A tryptophan, its broad indole ring carried on a beta strand, is the landmark of this site on the target, an (S)-ureidoglycine aminohydrolase cupin domain-containing protein from unclassified Elusimicrobiota.

Target sequence: MRKITVIKPDEAFLRARAVRNWPVWESPVAQFDWQYGEDEACLFLEGKAVVSWPSGSATIAAGDFVVFPKSLSCRWEVLEPVKKHYKSGIFVEAE

The starting binder is an antibody Fv: VH: QVQLLESGGKLVKPGGSLRLSCAASGFKSKYSDMIWIRQAPGKGLEWISYISSKGDKTIYADSLMGRFTISRDNAKNSLYLQMNSLRTEDTAVYYCARIVYVPRSRSDFGFYIDHWGQGTLVTVSS VL: DIVMTQSPLSLPVTPGEPASISCRSSQSLLDSDGVNLLEWYLQKPGQSPQLLIYLASKRASGVPDRFSGSGSGTDFTLKISRVEAEDAGVYYCMQTLTYPPTFGGGTKVEIK

Here is the predicted structure of the unmutated complex.
Amino acid sequence: MRKITVIKPDEAFLRARAVRNWPVWESPVAQFDWQYGEDEACLFLEGKAVVSWPSGSATIAAGDFVVFPKSLSCRWEVLEPVKKHYKSGIFVEAE
Amino acid sequence: QVQLLESGGKLVKPGGSLRLSCAASGFKSKYSDMIWIRQAPGKGLEWISYISSKGDKTIYADSLMGRFTISRDNAKNSLYLQMNSLRTEDTAVYYCARIVYVPRSRSDFGFYIDHWGQGTLVTVSS
Amino acid sequence: DIVMTQSPLSLPVTPGEPASISCRSSQSLLDSDGVNLLEWYLQKPGQSPQLLIYLASKRASGVPDRFSGSGSGTDFTLKISRVEAEDAGVYYCMQTLTYPPTFGGGTKVEIK
């Protein structure tokens, strides 16, 4: 299984991919299990979440760009209300 | 670790007033919606009040007849219940509790109560 | 308000045996997305309630897999496949479809 990738993108990265045109998802403080049926890339605009899986965890906050790999089974803990752009069915290598 | 600790429950006479407190620790309460639930001795659970994380939205059970006021002080990580015109049927253990949301669709959320305090007993009796 | 009715009121169970608790609502708990907004809580003796099941069938974190929830619409069931001594207490269902959220009257599970 590919690793979760978290980066701090610059505006050129975001413009090249039209990330700010992607659909928006919002969440209050929440906790849930999730399984990714497709790769999903996200830009966090607001909030903070911890995503955990058997071999690790990642803390994601406003300004972070994250890619969740297909087949990841994880637990989300939204610690501060989240607003994020997302796009399913796309993998973005964060070099 | 998330903890909720109620205080202020005591014996009061009918018609009296009482203020309950709930001290939150292990999380920033300003991000959580909170509720009060009560349980009369030997009886079931009754939801009584809700307050949004910012404190700008409140909901009350109709059975309270406007006698109770929920409030919060996010700087002190605390939740309050002001109870006025108390009646014998208000005798109960009062719990503060935290709501956590769970997705039920792309844009909609259900909720559940993930942590309850230990409760504080209010007895209304002559 | 949505009325929640539980049965039985009391359920004595021999350790190791299954238990089944029923909860009925006065109206359907299916939301527009086909999700049942029904939860189960356990209040162990001398303790505050704790979440077992949400969305009718999803186990809360840390809840043993011997607990399972099922049902849809107005009829819901909590099953304990093999009851243990620590499962003693009062079980409550709660609906969250409409305000006010309302609880069932409780089912007391006693270990015999």
């Amino acid at each position: 299984m590919r690793k979760i990738t978290v980066i701090k993108p610059d505006e050129a990265f975001l413009r090249a991919r039209a990330v700010r045109n992607w659909p928006v998802w919002e969440s209050p403080v929440a906790q849930f299990d999730w399984q990714y049926g497709e790769d999903e890339a996200c830009l966090f605009l607001e909030g903070k979440a911890v995503v955990s899986w058997p071999s690790g965890s990642a803390t994601i906050a406003a300004g972070d760009f994250v890619v969740f790999p297909k087949s990841l089974s994880c637990r989300w803990e939204v610690l501060e209300p989240v607003k994020k752009h997302y796009k399913s069915g796309i993998f973005v290598e964060a070099e | 670790q998330v903890q909720l600790l109620e205080s202020g429950g005591k014996l009061v006479k009918p018609g009296g007033s009482l203020r309950l407190s709930c001290a939150a620790s292990g999380f920033k309460s300003k991000y959580s919606d909170m509720i009060w639930i009560r349980q009369a001795p030997g009886k079931g659970l009754e939801w009584i009040s809700y307050i949004s994380s910012k404190g700008d939205k409140t909901i009350y059970a109709d059975s309270l007849m406007g006698r109770f006021t929920i409030s919060r002080d996010n700087a002190k990580n605390s939740l309050y219940l002001q109870m006025n015109s108390l009646r014998t049927e208000d005798t109960a253990v009062y719990y503060c509790a935290r709501i956590v949301y769970v997705p039920r669709s792309r844009s909609d959320f259900g909720f559940y109560i993930d942590h309850w305090g230990q409760g504080t007993l209010v007895t209304v009796s002559s | 308000d949505i009325v929640m009715t539980q049965s039985p009121l009391s359920l004595p169970v021999t350790p190791g045996e299954p238990a089944s608790i029923s909860c009925r609502s006065s109206q359907s708990l299916l939301d527009s997305d086909g999700v049942n907004l029904l939860e189960w809580y356990l209040q162990k003796p001398g303790q505050s309630p704790q979440l077992l099941i949400y969305l009718a069938s999803k186990r809360a974190s840390g809840v043993p897999d011997r607990f399972s929830g099922s049902g849809s619409g107005t009829d819901f069931t909590l099953k304990i496949s093999r009851v243990e001594a620590e499962d003693a207490g009062v079980y409550y269902c709660m609906q969250t479809l409409t305000y006010p959220p309302t609880f069932g009257g409780g089912t007391k599970v006693e270990i015999k």

Binder residues are marked HC (heavy chain) or LC (light chain), and unmarked residues belong to the target. Numbering is sequential along each chain, with no antibody scheme applied. All structures and binding effects are computed, not measured. Each candidate is made from and compared with the incumbent, the best design so far.

## Candidate 1

Problem: What does HC Lys28 to Trp, in CDR-H1, do?

Solution: The replacement is predicted to be tolerated, without gain. Neither design can be placed reliably on the target, so there are no contacts to interpret. The starting design remains the incumbent.

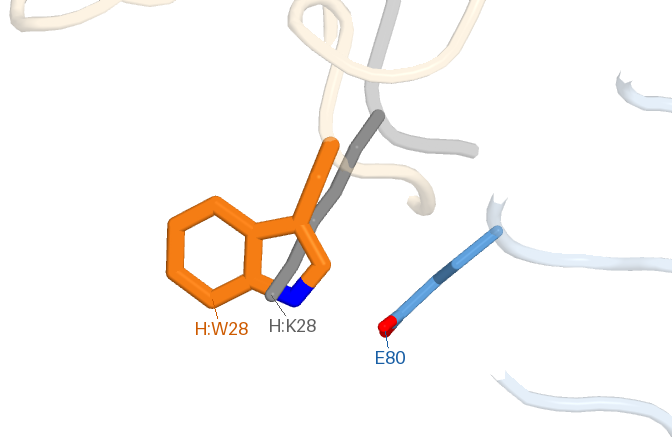
HC Lys28 to Trp is shown with target Glu80, with the old side chain gray, the new one orange and the target blue. Each close-up shows one of several predicted models, with close polar atoms joined by dashes; some don't hold up in repeat predictions, and the text doesn't count them.

## Candidate 2

Problem: How does HC Tyr31 to Trp, also in CDR-H1, fare?

Solution: Computed binding is essentially unchanged. The indole rests against Glu80 and Pro81, whereas the incumbent has no dependable placement, but these contacts bring no evident advantage. The replacement is not kept.

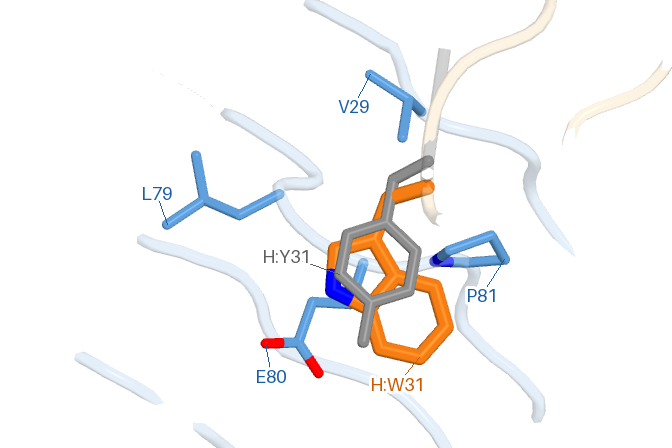
HC Tyr31 to Trp is shown with target Val29, Leu79, Glu80 and Pro81.

## Candidate 3

Problem: CDR-H3 receives HC Tyr101 to Asn, HC Arg106 to Tyr, HC Phe109 to Pro and HC Tyr112 to His. What follows?

Solution: The set is predicted to impair binding and is dropped. With neither design docked convincingly, contacts cannot explain the decline.

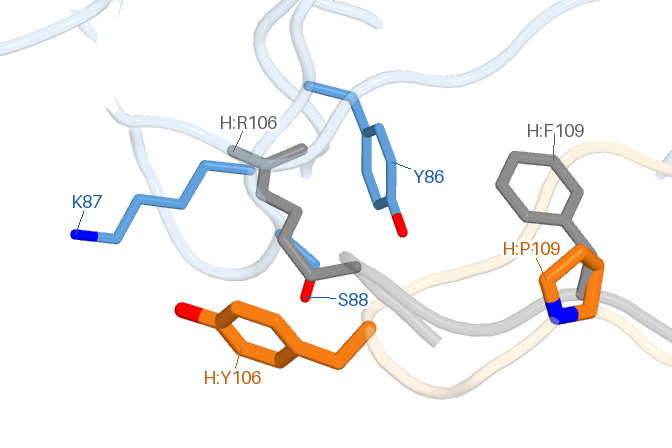
HC Arg106 to Tyr and HC Phe109 to Pro are shown with target Tyr86, Lys87 and Ser88, the old binder overlaid on the new pose.

## Candidate 4

Problem: What comes of pairing HC Ser53 to Arg in CDR-H2 with HC Pro103 to Leu in CDR-H3?

Solution: The pair is predicted to strengthen binding greatly and gives a new incumbent. A defined complex emerges, with HC Arg53 against Pro81 and HC Leu103 against Phe32 and Trp34. Leucine suits these aromatic rings, and removing proline may free the loop backbone, but neither replacement can claim the gain alone.

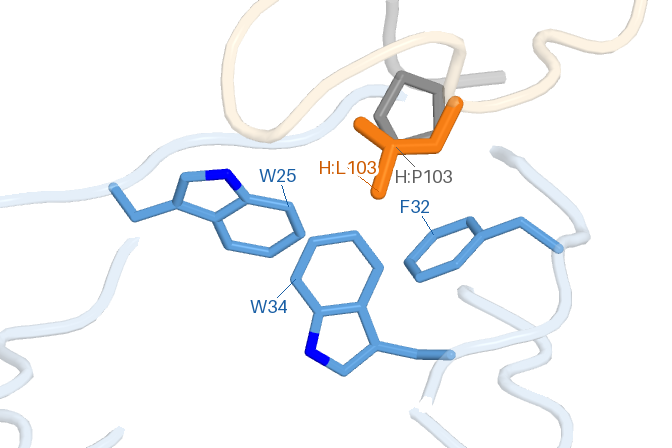
HC Pro103 to Leu is shown with target Trp25, Phe32 and Trp34.

## Candidate 5

Problem: Does HC Val102 to Thr, in CDR-H3, matter?

Solution: Computed binding goes up, and the replacement is kept. Valine only grazes Gln31, whereas threonine hydrogen-bonds to its backbone. The two side chains are nearly the same shape, so the new hydroxyl is the likely cause.

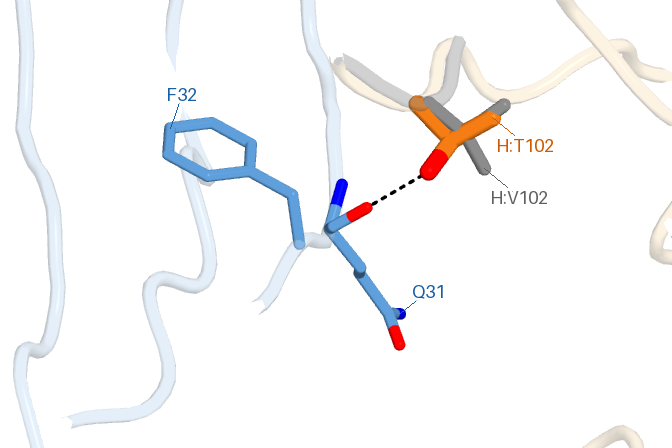
HC Val102 to Thr is shown with target Gln31 and Phe32.

## Candidate 6

Problem: What is the effect of HC Tyr112 to Arg, late in CDR-H3?

Solution: It is predicted to destabilize the complex severely and is rejected. Arginine packs against and hydrogen-bonds to Gln31, which tyrosine only brushes, but it also approaches the positive Arg75. The binder shifts, perhaps through repulsion. HC Thr102 loses its bond to Gln31, and HC Arg106 loses its backbone hydrogen bond to Trp25 and its salt bridge with Glu40.

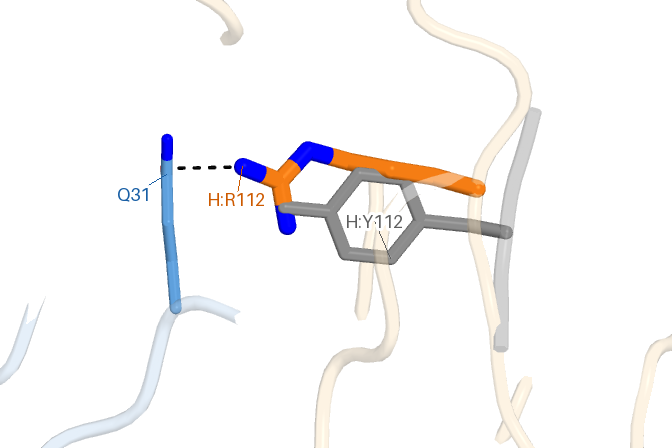
HC Tyr112 to Arg is shown with target Gln31.

## Candidate 7

Problem: HC Phe109 to Tyr adds a hydroxyl in CDR-H3. With what result?

Solution: It is predicted to weaken binding, so the incumbent stands. Phenylalanine lies against Trp25, Ser27, Pro28 and Ala30. Tyrosine gains a hydrogen bond to Ser27 but gives up Trp25 and Ala30, suggesting that nonpolar packing is worth more here.

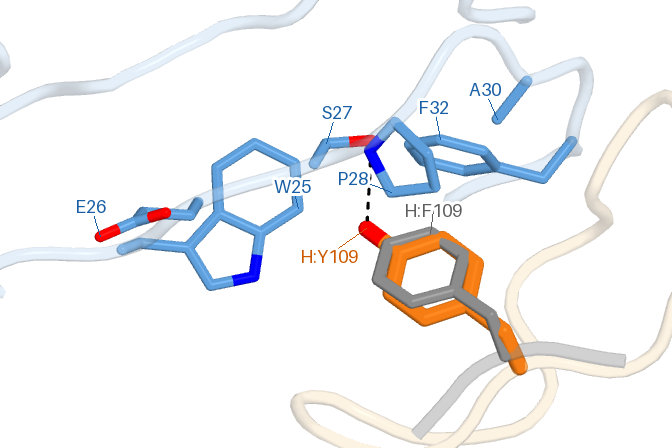
HC Phe109 to Tyr is shown with target Trp25, Ser27, Pro28 and Ala30.

## Candidate 8

Problem: How do HC Val100 to Leu and HC Ser107 to His, both in CDR-H3, fare together?

Solution: They are predicted to be advantageous, and both carry forward. Valine meets only Ala30, while the longer leucine also reaches Val29 and Gln31. Histidine skims Trp25 and Tyr86, where serine has no lasting contact. The wider leucine packing is the likelier contributor, though it is not tested alone.

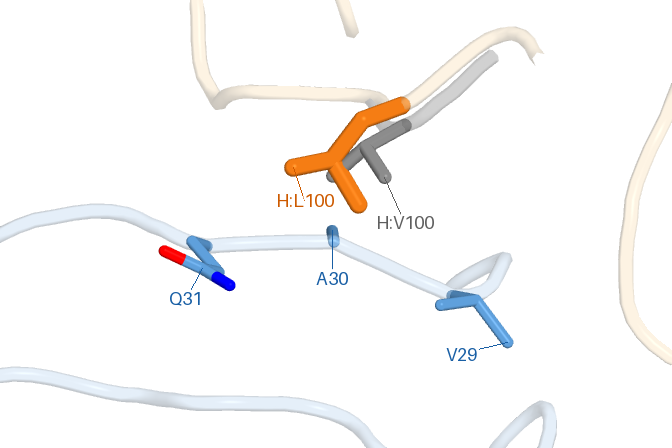
HC Val100 to Leu is shown with target Val29, Ala30 and Gln31.

## Candidate 9

Problem: What happens with HC Ser32 to Tyr in CDR-H1, HC Arg104 to Tyr and HC Ile113 to Phe in CDR-H3, and LC Asp33 to Leu in CDR-L1?

Solution: The combination is predicted to stabilize the complex and becomes the incumbent. HC Tyr32 gains packing against Val29, while the other replaced positions hold no stable target contact before or after. Nearby, HC Leu103 picks up Trp25, and HC Arg106 moves its packing from Trp34 to Tyr86. The benefit could come from the new ring, a reshaped loop or both.

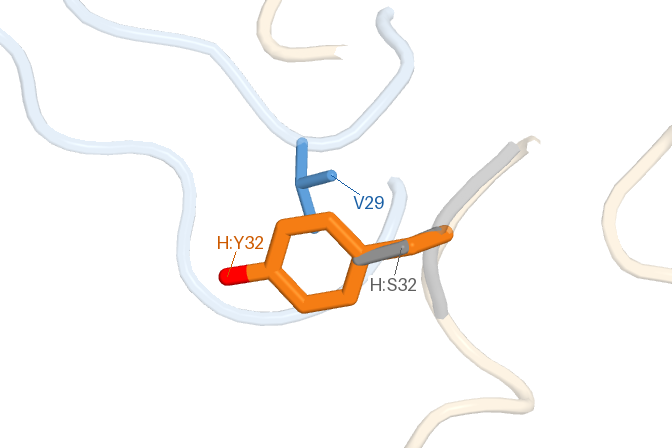
HC Ser32 to Tyr is shown with target Val29.

## Candidate 10

Problem: HC Tyr31 to Phe accompanies HC Thr102 to Ala, HC Leu103 to Ile and HC His107 to Val. How does the complex respond?

Solution: Computed binding goes down sharply, and nothing is kept. Removing the hydroxyls of HC Tyr31 and HC Thr102 removes hydrogen bonds to Glu80 and the Gln31 backbone, respectively. Isoleucine trades Trp34 for Ala30, valine loses histidine's faint contacts, and HC Phe109 leaves Ser27. The lost threonine bond is a plausible contributor, given candidate 5.

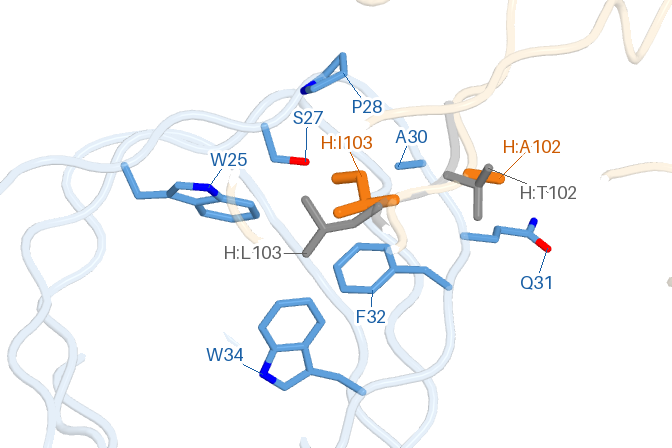
HC Leu103 to Ile and HC Thr102 to Ala are shown with target Trp25, Ala30, Gln31, Phe32 and Trp34.

## Candidate 11

Problem: What do HC Leu100 to Ser and HC Phe109 to Trp do in CDR-H3?

Solution: The pair is predicted to be damaging and is discarded. Tryptophan retains phenylalanine's partners and adds Phe32, but serine loses Gln31 and scarcely reaches Val29 and Ala30. Lost leucine packing may dominate, although a cost from the larger ring cannot be excluded.

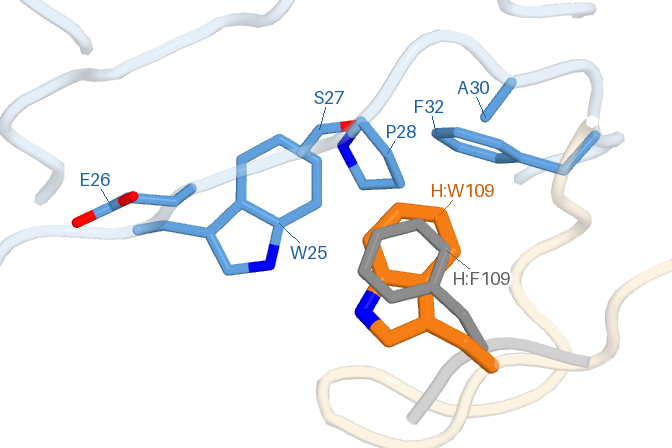
HC Phe109 to Trp is shown with target Trp25, Ser27, Pro28, Ala30 and Phe32.

## Candidate 12

Problem: Does HC Tyr32 to Phe, in CDR-H1, matter?

Solution: It is predicted to be tolerated, leaving the incumbent in place. Either ring sits against Val29, so the hydroxyl appears dispensable.

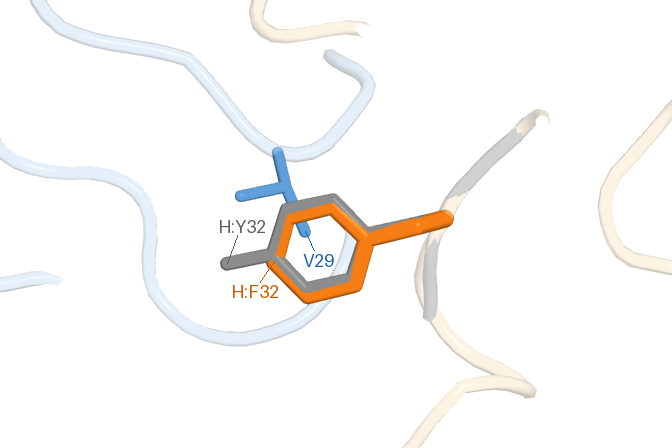
HC Tyr32 to Phe is shown with target Val29.

## Candidate 13

Problem: What follows from HC Tyr32 to Trp with HC His107 to Ile?

Solution: Computed binding stays about level, and neither is adopted. Tryptophan covers Val29 as tyrosine does. Isoleucine gives up histidine's glancing contacts with Trp25 and Tyr86, and HC Arg106 comes away from Tyr86, which suggests that these contacts are minor.

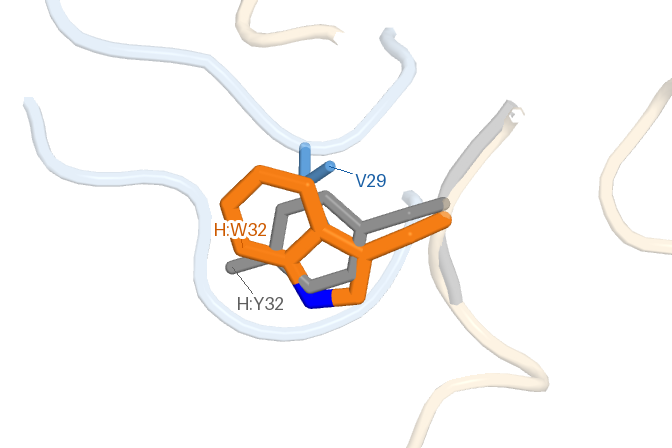
HC Tyr32 to Trp is shown with target Val29.

## Candidate 14

Problem: HC Tyr32 to Trp now joins HC Thr102 to Ala, HC Leu103 to Asp and HC Ser105 to Leu. What results?

Solution: The set is predicted to impair binding greatly and is rejected. Alanine cannot keep the Gln31 bond, and aspartate abandons Trp25, Phe32 and Trp34, probably because a carboxylate suits those rings poorly. HC Arg106 also loses Trp25, Glu40 and Tyr86. Val29 stays covered, HC Tyr104 moves onto the vacated rings and HC Leu105 packs against Trp34, but this does not compensate.

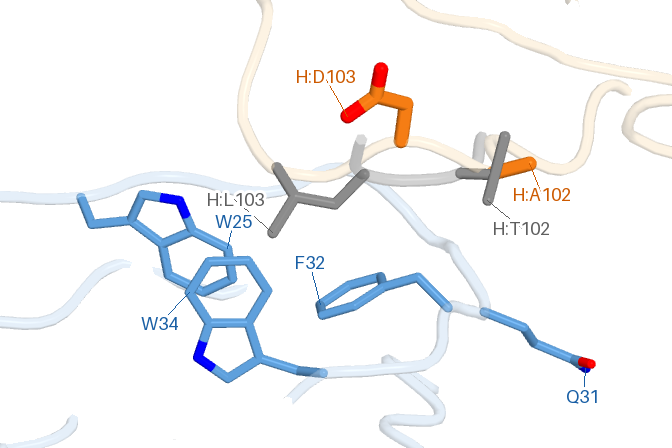
HC Leu103 to Asp and HC Thr102 to Ala are shown with target Trp25, Gln31, Phe32 and Trp34.

## Candidate 15

Problem: How do HC Tyr31 to Lys, HC Tyr101 to Val, HC Leu103 to Trp and HC Arg106 to Leu fare?

Solution: They are predicted to be highly damaging, and the incumbent stays. Lysine forms a salt bridge with Glu80 but loses tyrosine's packing there and on Pro81. Valine keeps the backbone hydrogen bond with Gln31 but not with Val29, and leucine forfeits the Glu40 salt bridge. Tryptophan leaves Trp34 and bonds to Ser27, possibly crowding HC Phe109, which loses Ser27 and Pro28. No single loss can be assigned the blame.

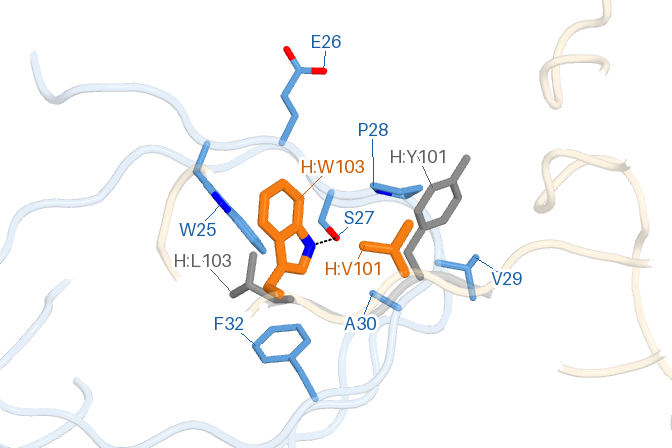
HC Leu103 to Trp and HC Tyr101 to Val are shown with target Trp25, Ser27, Pro28, Val29, Ala30 and Phe32.

## Candidate 16

Problem: What is the effect of HC Tyr31 to Trp with HC Leu103 to Ala?

Solution: The pair is predicted to be tolerated, though it does not displace the incumbent. Tryptophan retains packing against Glu80 and Pro81 without the hydrogen bond. Alanine keeps Phe32 but loses Trp25 and Trp34. Unless the replacements offset each other, neither that bond nor leucine's full reach seems essential.

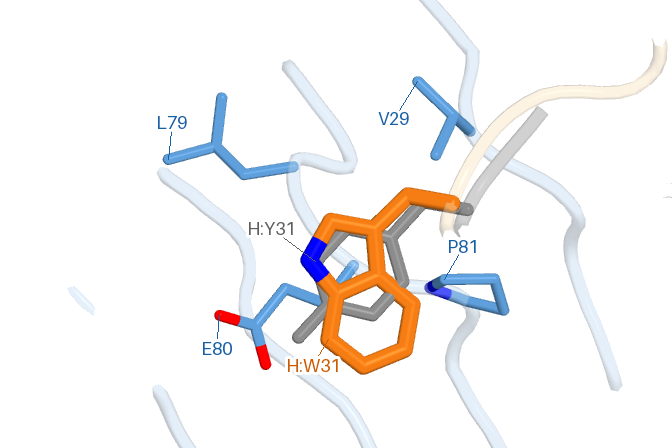
HC Tyr31 to Trp is shown with target Val29, Leu79, Glu80 and Pro81.

## Candidate 17

Problem: What does HC Thr102 to Asp do in CDR-H3?

Solution: Computed binding goes down, so threonine stays. Aspartate merely brushes Gln31 and Phe32, and the bond to the Gln31 backbone disappears. Like valine and alanine, it lacks a side-chain hydrogen-bond donor, which is probably what this position calls for.

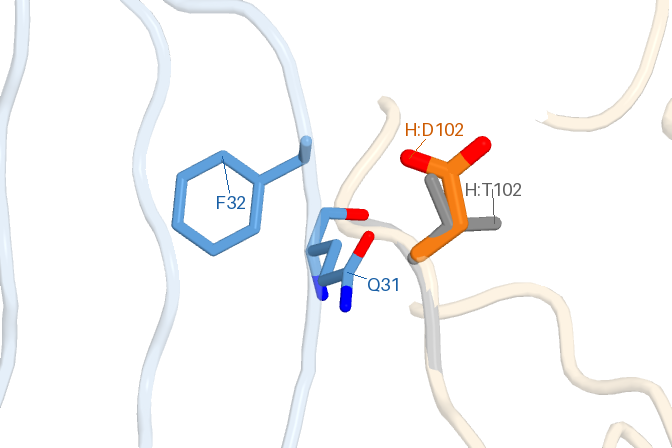
HC Thr102 to Asp is shown with target Gln31 and Phe32.

## Candidate 18

Problem: What comes of HC Leu100 to Phe with HC Phe109 to Gly?

Solution: The pair is predicted to weaken binding drastically and is dropped. HC Phe100 keeps leucine's partners, but glycine loses Trp25, Ser27, Pro28 and Ala30. The binder repositions: HC Thr102 loses its Gln31 bond, and HC Tyr104 takes over Trp25 and Phe32 from HC Leu103. The missing ring and added flexibility are likely causes, though neither replacement is isolated.

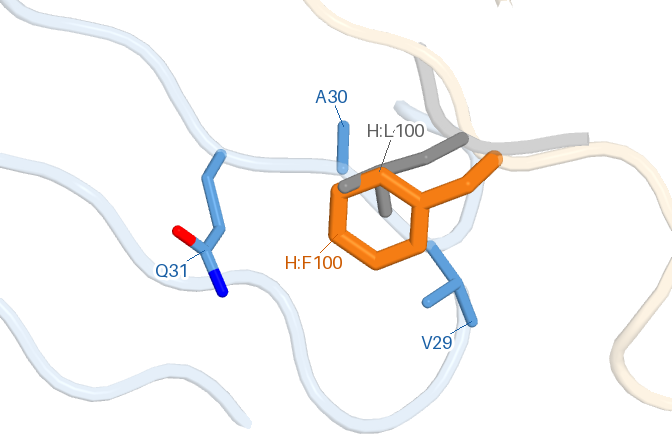
HC Leu100 to Phe is shown with target Val29, Ala30 and Gln31.

## The resulting design

Candidate 9 is the best overall, with computed binding far above that of the start. It carries HC Ser32 to Tyr, HC Ser53 to Arg, HC Val100 to Leu, HC Val102 to Thr, HC Pro103 to Leu, HC Arg104 to Tyr, HC Ser107 to His, HC Ile113 to Phe and LC Asp33 to Leu.

Final sequence: VH: QVQLLESGGKLVKPGGSLRLSCAASGFKSKYYDMIWIRQAPGKGLEWISYISRKGDKTIYADSLMGRFTISRDNAKNSLYLQMNSLRTEDTAVYYCARILYTLYSRHDFGFYFDHWGQGTLVTVSS VL: DIVMTQSPLSLPVTPGEPASISCRSSQSLLDSLGVNLLEWYLQKPGQSPQLLIYLASKRASGVPDRFSGSGSGTDFTLKISRVEAEDAGVYYCMQTLTYPPTFGGGTKVEIK

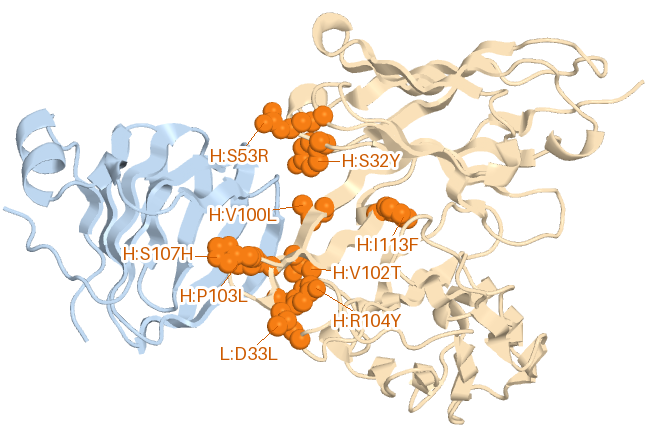
The whole final complex is shown with the target pale blue, the binder pale orange and side chains that differ from the start as orange spheres.

The predictions favor a CDR-H3 that lies along the target from Trp25 to Trp34, combining nonpolar packing with hydrogen bonds to the backbone. HC Tyr101 pairs its backbone with Val29 and Gln31, and HC Thr102 adds a small hydroxyl donor. Around them, HC Leu100 supplies hydrophobic reach, HC Phe109 a nonpolar ring, and HC Leu103 an aliphatic partner for the target's aromatics, where alanine may suffice. HC Arg106 offers a positive charge to Glu40, although its contribution is never isolated.

Outside that loop, the predictions accept different aromatic rings at HC position 31, over Glu80 and Pro81, and at HC position 32, over Val29, while HC Arg53 adds packing on Pro81.

Single replacements argue against aspartate or valine at HC position 102, tyrosine at HC position 109 and arginine at HC position 112. Less certainly, combinations argue against shrinking HC Leu100 or HC Phe109, placing an acid at HC position 103, or removing the charge of HC Arg106. Above all, the predictions favor keeping the central loop's packing and backbone bonds over gaining a polar contact at their expense.